# Antibody Fv substitutions at a Streptomyces ubiquitin-like domain

A loop tyrosine, surrounded by light-chain side chains of the starting antibody, marks this site on a ubiquitin-like domain-containing protein from Streptomyces. All structures and effects described here come from computational prediction, and none has been confirmed by experiment.

Target sequence: MSGEGDGTIQISVRSEDGHEVHFRVRSTTQMQKVMRAYCERVGSSLDAVRFLFDGERVRGYQTVGVLALVSGDTIDAMVEQVGA

Starting Fv: VH: EVQLQQSGTVLARPGASVKMSCEASGYTFTRAQIHWVKQRPGQGLEWIGAIVPVYRFISYIQKFKGKAKLTAVTSTTSVYMELSSLTNEDSAVYYCTLGRRGYYLAYWGQGTLVTVSA VL: EIVLTQSPVTLSVTPGDSVSLSCRASRDVYEDVHWFQQTSHESPRLLIKYASTLLSGIPSRFSGSGSGTDFTLSINSVETEDFGMYFCQQNMNFLPTFGGGTKLEIK

Predicted complex (target, then binder):
């Protein structure tokens, strides 16, 4: 059916220093995929980074659709160096 | 501050359709995710579906596909649910609830009572 | 479909008692369990998000714990306003489900 593949959006993950990594995703994409890819790109372990959207922690099991993300949305990546 | 105001009680005959409304105030509608939940008397809560008006995203649980239809008017902060081919099993209170970006259902409307009787 | 099983179905207590309500998921839901209170003829109210995070304005006598498949809502020193229904809810994979509820009633 026409329209499949047209359901992708572009989001970004932004580090504390303002560097952004862009991802093309669809509503069914699990955030773990984005989070792992970001960490791989910047050389961090997944456990060392927390991801925030609109002030709430993003969890790997959540999908793009559950979070209601749209093109141009930015997820903040922050270093989690303390255990809180 | 955030309020969800639902339309009033509906009395309907079997086979009819009903359309109820949910109006959000005190919240920026652009990222709202409005969920609908059914509760029959003495029973638990049953999720029906959700709509994200700005993104034109709509999801239903399988049981309610074809029974419920969600629509939104983005310029007015209102969401609607239409239930078709009503039966006694549709008699319930229907809640709208505002999901903060789909994570958790933080704000609830007061409910719309639908009574289906011959 | 992820089934949430709440127990007990009914708890009868005297104000001042402390209680724990159980919610068990049919598969791993991580910490994606949220607790709601519903008092007579009112809308559900969110008490706890993500298993253990108390919502602003909710009394500190409420707390939550658990992860994976087993979750607990605790009320330390029940007050008369606490009687009613309690539901757990999960939101994995765009398919939210609710538990069947626990009724907290006065003895």
């Amino acid at each position: 059916m026409s329209g499949e593949g047209d359901g992708t959006i572009q989001i970004s993950v932004r580090s504390e220093d303002g560097h952004e990594v862009h991802f093309r995703v669809r509503s069914t994409t699990q955030m773990q995929k984005v989070m792992r890819a970001y960490c791989e790109r910047v050389g961090s372990s997944l456990d060392a980074v927390r991801f925030l959207f609109d002030g709430e922690r993003v969890r790997g099991y959540q999908t793009v659709g559950v979070l209601a993300l749209v093109s141009g949305d930015t997820i903040d990546a922050m270093v989690e160096q303390v255990g809180a | 501050e955030v309020q969800l105001q639902q339309s009033g009680t509906v009395l309907a005959r079997p086979g009819a359709s009903v359309k109820m409304s949910c109006e959000a105030s005190g919240y920026t509608f652009t990222r709202a995710q409005i969920h609908w939940v059914k509760q029959r008397p003495g029973q638990g809560l049953e999720w029906i579906g959700a709509i994200v008006p700005v993104y034109r995203f709509i999801s239903y649980i399988q049981k309610f596909k074809g029974k419920a239809k969600l629509t939104a008017v983005t310029s007015t902060t209102s969401v609607y649910m239409e239930l078709s081919s009503l039966t006694n099993e549709d008699s319930a209170v229907y809640y709208c609830t505002l999901g903060r970006r789909g994570y958790y259902l933080a704000y609830w409307g007061q409910g719309t009572l639908v009574t289906v009787s011959a | 479909e992820i089934v949430l099983t709440q127990s007990p179905v009914t708890l009868s207590v005297t104000p001042g008692d402390s209680v724990s309500l159980s919610c068990r998921a049919s598969r791993d839901v991580y910490e994606d369990v949220h607790w709601f209170q519903q008092t007579s003829h009112e809308s559900p109210r969110l008490l706890i998000k993500y298993a253990s995070t108390l919502l602003s304005g909710i009394p500190s006598r409420f707390s939550g714990s658990g992860s994976g498949t087993d979750f607990t809502l605790s009320i330390n020193s029940v007050e008369t306003e606490d009687f009613g229904m309690y539901f757990c809810q999960q939101n994995m994979n765009f398919l939210p489900t609710f538990g069947g509820g626990t009724k907290l009633e006065i003895k």

Numbering is sequential along each chain. Binder residues are labelled VH or VL, and unlabelled residues belong to the target. Initially, VL Tyr30, VL Glu31, VL Asp32 and VL Met92 surround the tyrosine, Tyr61, and VL Glu31 pairs with Arg59. The VH loops engage acidic Asp54, Glu56 and Asp73 and nonpolar Phe53, Leu67 and Val70. Each design is built from, and compared with, the best so far, called the incumbent.

## The charged loop from Asp54 to Arg59

Design 1 combines VH Y55K, VH R100K and VL T53E, ranks better and becomes the incumbent. VH Lys55 keeps the Val70 contact and adds a hydrogen bond to the Leu69 backbone. VH Lys100 retains the backbone hydrogen bond to Asp54 but loses the salt bridge. VL Glu53 pairs with Arg59 where threonine had no stable partner, and VL Asp32 gains a hydrogen bond to Tyr61. A second carboxylate near Arg59 plausibly helps, although no substitution is isolated.

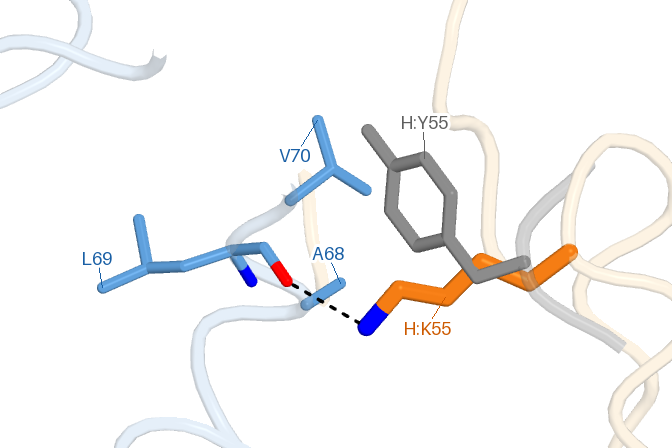
VH Y55K is shown with the old side chain in gray, the new one in orange, and target Ala68, Leu69 and Val70 in blue. The close-ups each come from a single predicted structure, whose polar contacts are dashed; some don't hold up in repeat predictions, and the text doesn't count them.

Design 2, with VH R31S, VH G102M and VL E31R, ranks far worse and is discarded. It has no reliable pose, so any explanation rests on the former contacts. Serine cannot replace the VH Arg31 salt bridge to Asp73, methionine adds bulk near Val66, and VL Arg31 would likely repel Arg59.

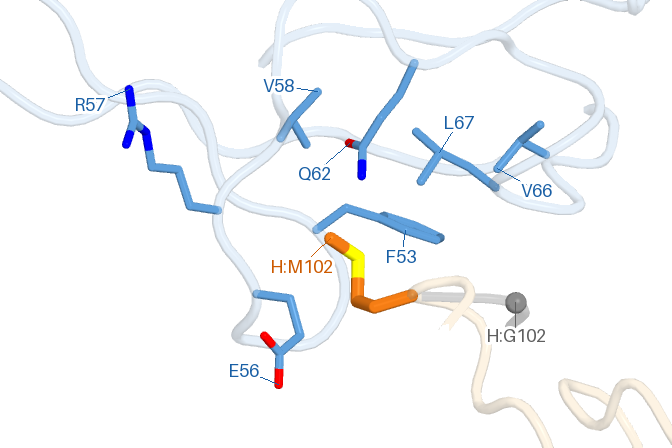
VH G102M is overlaid on the earlier pose near target Gln62, Val66 and Leu67.

Design 3 carries VH Y103V, VL E31R and VL Y50W and is predicted to be severely damaging, leaving the incumbent in place. Its binding mode is uncertain. The charge reversal beside Arg59 recurs, while the design removes the VH Tyr103 ring from Glu56, Gln62 and Leu67 and replaces VL Tyr50, which hydrogen bonds to Gln62. Repulsion is a plausible cause shared with design 2.

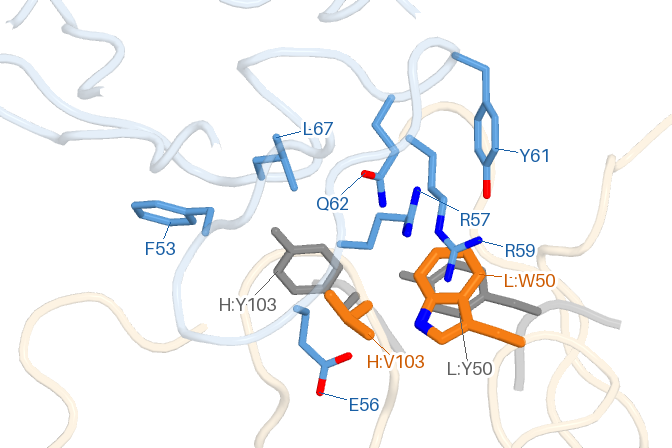
VH Y103V and VL Y50W appear with target Glu56, Arg59, Gln62 and Leu67.

With VH Y104N, VL D32R and VL F94Y, design 4 is expected to be a much weaker binder and is dropped. It cannot be placed with confidence. In the incumbent, VH Tyr104 hydrogen bonds to Glu56, VL Asp32 does so to Tyr61, and VL Phe94 rests against Val66. A long cation may fit poorly beside Tyr61, with Arg59 nearby, but the effects cannot be separated.

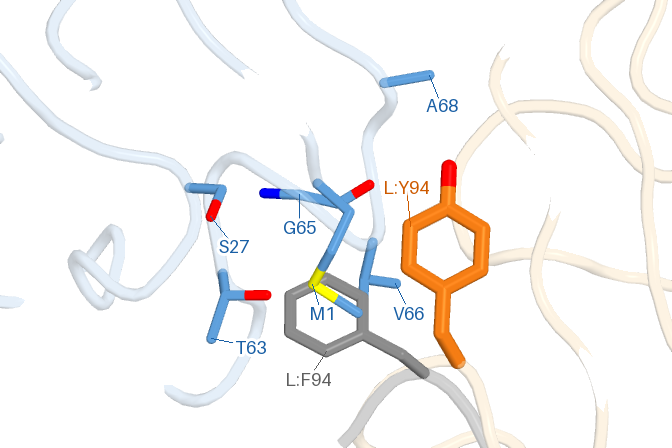
VL F94Y is superimposed on the earlier pose beside target Gly65, Val66 and Ala68.

## CDR-H3 and the Phe53 surface

Design 5 introduces VH R101A, VH Y103V and VH Y104W and is predicted to bind more tightly, so all three are carried forward. VH Ala101 stays against Phe53 while giving up salt bridges to Asp54 and Asp73. VH Val103 keeps Glu56 but releases Gln62 and Leu67, and VH Trp104 trades the Glu56 contacts for Val66. Nonpolar packing by the indole may help, but the contacts, mostly lost, do not readily explain the gain. VH Y103V, also present in design 3, is evidently acceptable in this setting.

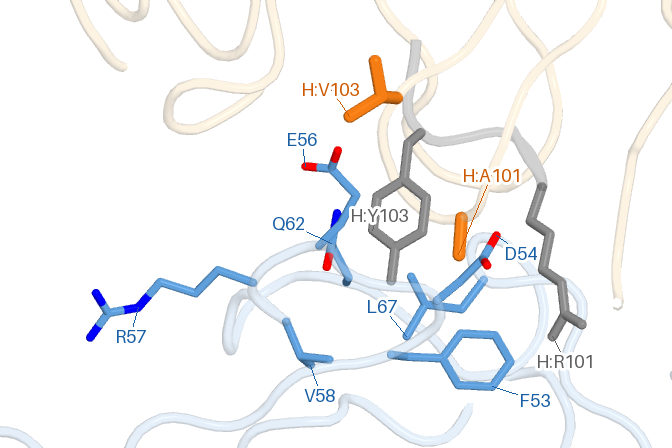
VH R101A and VH Y103V are drawn with target Phe53, Asp54, Glu56 and Leu67.

## The VL contacts at Arg59 and Tyr61

In design 6, VH R31I, VL Y30I and VL Y50H sharply decrease predicted affinity and are not retained. VH Ile31 touches Asp54 but lacks the arginine's Phe53 contact and Asp73 salt bridge. VL Ile30 still meets Tyr61, and VL His50 stays against Arg59 while hydrogen bonding to Tyr61 instead of Gln62. Tyr61 loses its VL Asp32 hydrogen bond and VL Met92 contact, suggesting disruption on both chains.

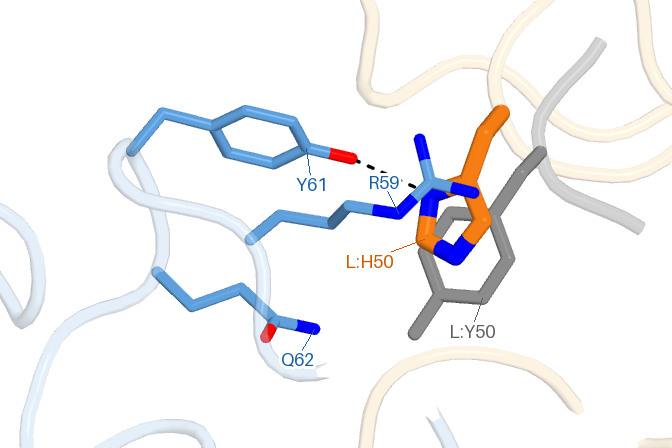
VL Y50H is shown among target Arg59, Tyr61 and Gln62.

Design 7 contains VH K100R, VH A101G and VL E31D and is predicted to be tolerated, without displacing the incumbent. VH Arg100 preserves the Glu56 salt bridge that lysine now makes and adds a hydrogen bond to the Asp54 backbone, whereas VH Gly101 largely withdraws from Phe53. VL Asp31 still pairs with Arg59 and hydrogen bonds to Tyr61 as VL Asp32 stops doing so. With charges conserved, the gains and losses may cancel.

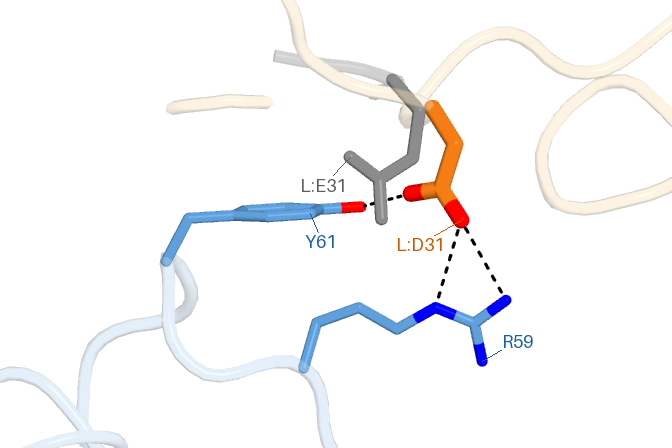
VL E31D appears beside target Arg59 and Tyr61.

Design 8, comprising VH F29Y, VL Y30G and VL M92A, ranks far worse and is set aside. No dependable pose emerges. VH Phe29 has no persistent target contact in the incumbent, but both VL positions lie against Tyr61. Truncating them together probably strips nonpolar support from that ring, although an indirect effect of VH F29Y remains possible.

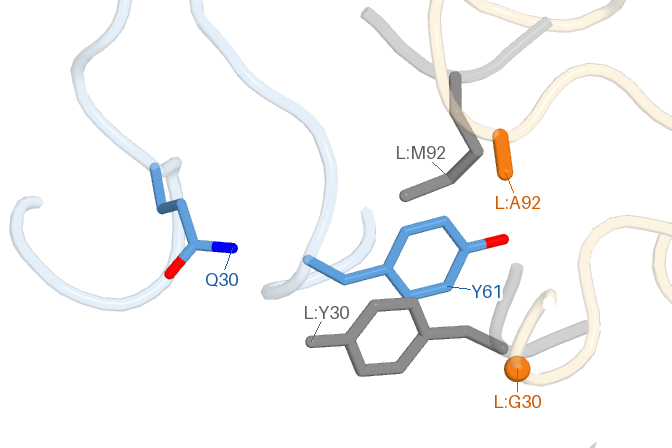
VL M92A and VL Y30G are drawn with target Gln30 and Tyr61.

Design 9 makes VH F57Y, VH A101L and VL Y50R and is predicted to bind much more weakly, so the incumbent stands. VH Tyr57 loses contact with Met1 and Ser2, while VH Leu101 reaches beyond Phe53 to Asp54 and Leu67. VL Arg50 exchanges the Gln62 hydrogen bond for one to the Arg57 backbone and brings positive charge close to Arg59. That repulsion, with loss of the VL Asp32 hydrogen bond to Tyr61, may outweigh the added packing.

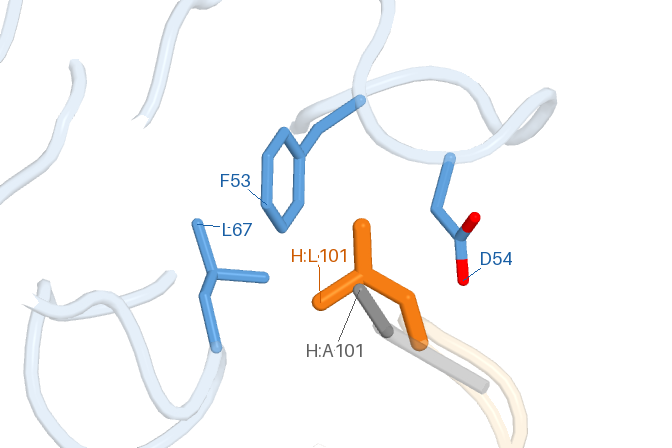
VH A101L is shown with target Phe53, Asp54 and Leu67.

## The target's N terminus and Val66

Design 10 brings together VH F57P, VL Y30F and VL N91S, ranks about the same and is not adopted. The pose shifts, and VH Pro57 gives up Met1 and Ser2. VL Ser91, like the asparagine before it, only grazes Val66. VL Phe30 maintains the Tyr61 contact, suggesting that the hydroxyl of VL Tyr30 is dispensable.

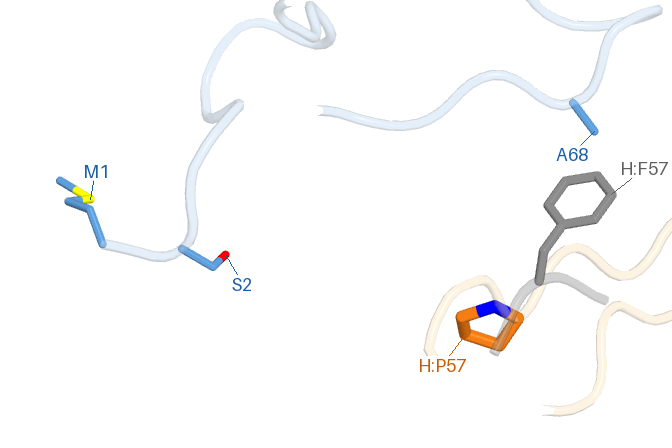
VH F57P appears with target Met1, Ser2 and Ala68.

In design 11, VH F57H and VL Y30V leave predicted affinity essentially unchanged, and the incumbent remains. VH His57 also releases the target's N terminus, and VH Lys100 gains a hydrogen bond to the Asp54 backbone. VL Val30 still lies against Tyr61, so a small aliphatic side chain appears able to replace the ring.

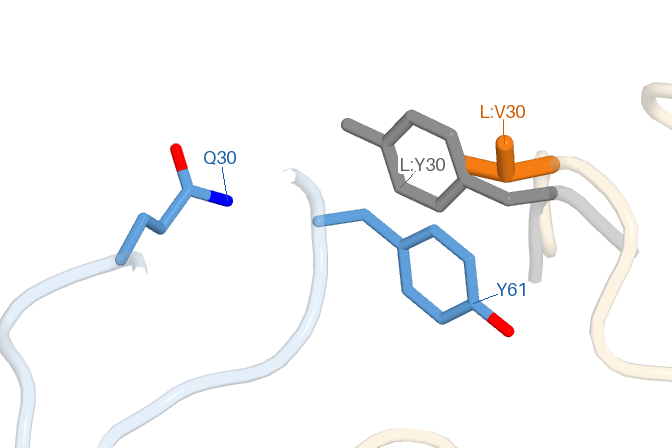
VL Y30V is drawn beside target Gln30 and Tyr61.

Design 12 pairs VL N91K with VL F94A and is predicted to be tolerated, but is not carried forward. VL Lys91 remains at the margin of Val66. VL Ala94 loses most of the ring's contact with Gly65 and Val66, while VH Val103 picks up Leu67. The VL Phe94 contact thus seems minor or easily offset.

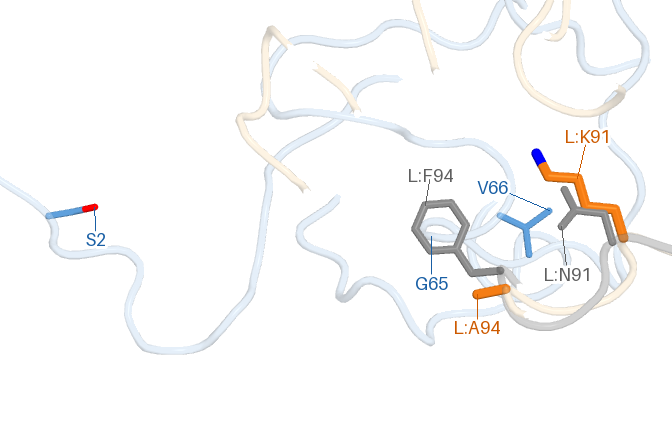
VL F94A and VL N91K are shown near target Ser2, Gly65 and Val66.

Design 13, with VH F57L and VL F94G, is expected to be a stronger binder and becomes the incumbent. VH Leu57 leaves Met1 and Ser2 and only brushes Val70, while VL Gly94 surrenders nearly all contact with Gly65 and Val66. The VH Ala101 backbone gains a hydrogen bond to Asp54. Removing both rings may let CDR-H3 settle differently, but neither substitution can be credited alone.

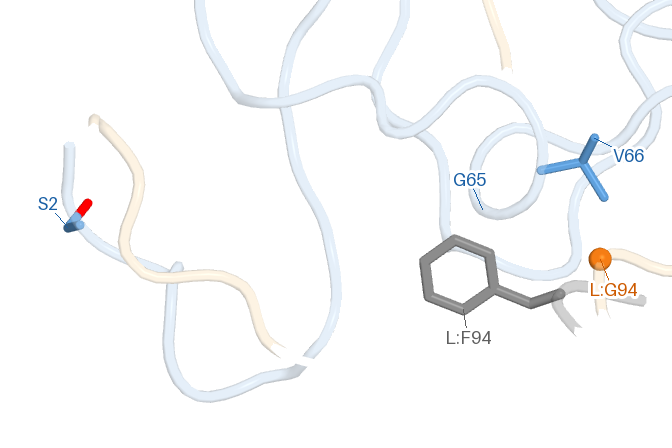
VL F94G appears with target Ser2, Gly65 and Val66.

## CDR-H2 at Val70 and CDR-L1 at Tyr61

Design 14 combines VH K55Y, VH G102N and VL E31D, ranks worse and is discarded. VH Tyr55 keeps the Val70 contact and adds hydrogen bonds to the Leu69 and Val70 backbones. As in design 7, VL Asp31 retains Arg59 and takes over the Tyr61 hydrogen bond from VL Asp32. VH Asn102, like glycine, makes only glancing contact around Val66. These contacts do not explain the decline; reduced flexibility in CDR-H3 is one possibility.

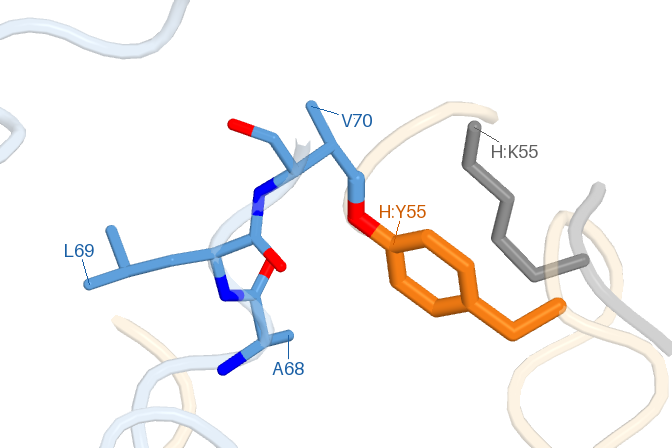
VH K55Y is shown near target Ala68, Leu69 and Val70, with the old binder overlaid on the new pose.

Design 15 carries VH K55Y, VL D32N and VL M92L, is predicted to be damaging and is not kept. VH Tyr55 still meets Val70, and both VL replacements still touch Tyr61. However, VL Asn32 lacks the aspartate's hydrogen bond to Tyr61, which passes to VL Glu31, and VH Trp104 loses the Glu56 contact it has in the incumbent. VH K55Y is shared with design 14 and may contribute, but is never tested alone.

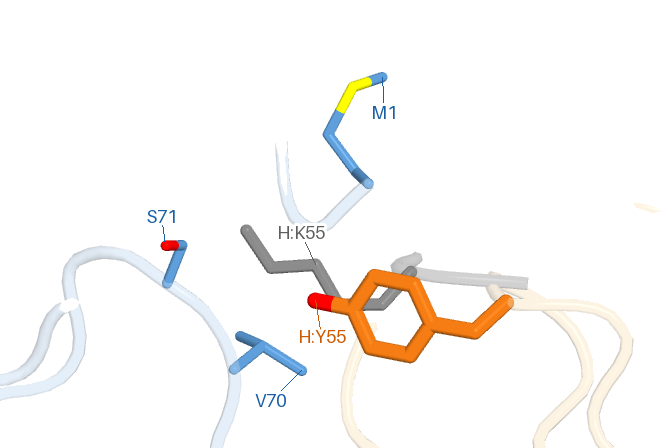
VH K55Y is drawn with target Met1, Val70 and Ser71.

## The interface as a whole

Design 13 is the best overall and ranks far better than the start, with a confidently predicted interface. It carries Y55K, F57L, R100K, R101A, Y103V and Y104W in VH, and T53E and F94G in VL.

Final Fv: VH: EVQLQQSGTVLARPGASVKMSCEASGYTFTRAQIHWVKQRPGQGLEWIGAIVPVKRLISYIQKFKGKAKLTAVTSTTSVYMELSSLTNEDSAVYYCTLGKAGVWLAYWGQGTLVTVSA VL: EIVLTQSPVTLSVTPGDSVSLSCRASRDVYEDVHWFQQTSHESPRLLIKYASELLSGIPSRFSGSGSGTDFTLSINSVETEDFGMYFCQQNMNGLPTFGGGTKLEIK

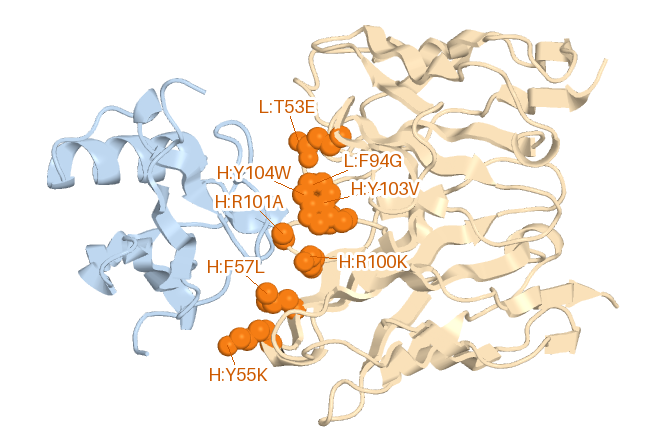
The final complex shows the target in pale blue, the binder in pale orange and the side chains that differ from the start as orange spheres.

Because substitutions always come in groups, preferences at single positions are inferences. The predictions favor enclosing Tyr61 with VL Asp32, VL Met92 and a hydrophobic side chain at VL 30. They favor acids at VL 31 and VL 53 for Arg59, with VL Tyr50 lying against that arginine and hydrogen bonding to Gln62. On the acidic side, the preferred design pairs VH Arg31 with Asp54 and Asp73, and VL Lys49 with Glu56. VH Lys100 and VH Trp104 also contact Glu56, the small VH Ala101 offers its backbone to Asp54, and VH Lys55 covers Val70.

Aromatic rings appear unnecessary at VH 57, VH 103 and VL 94. The predictions disfavor designs that place arginine at VL 31, VL 32 or VL 50, truncate VL 30 and VL 92 together, or remove the positive charge at VH 31.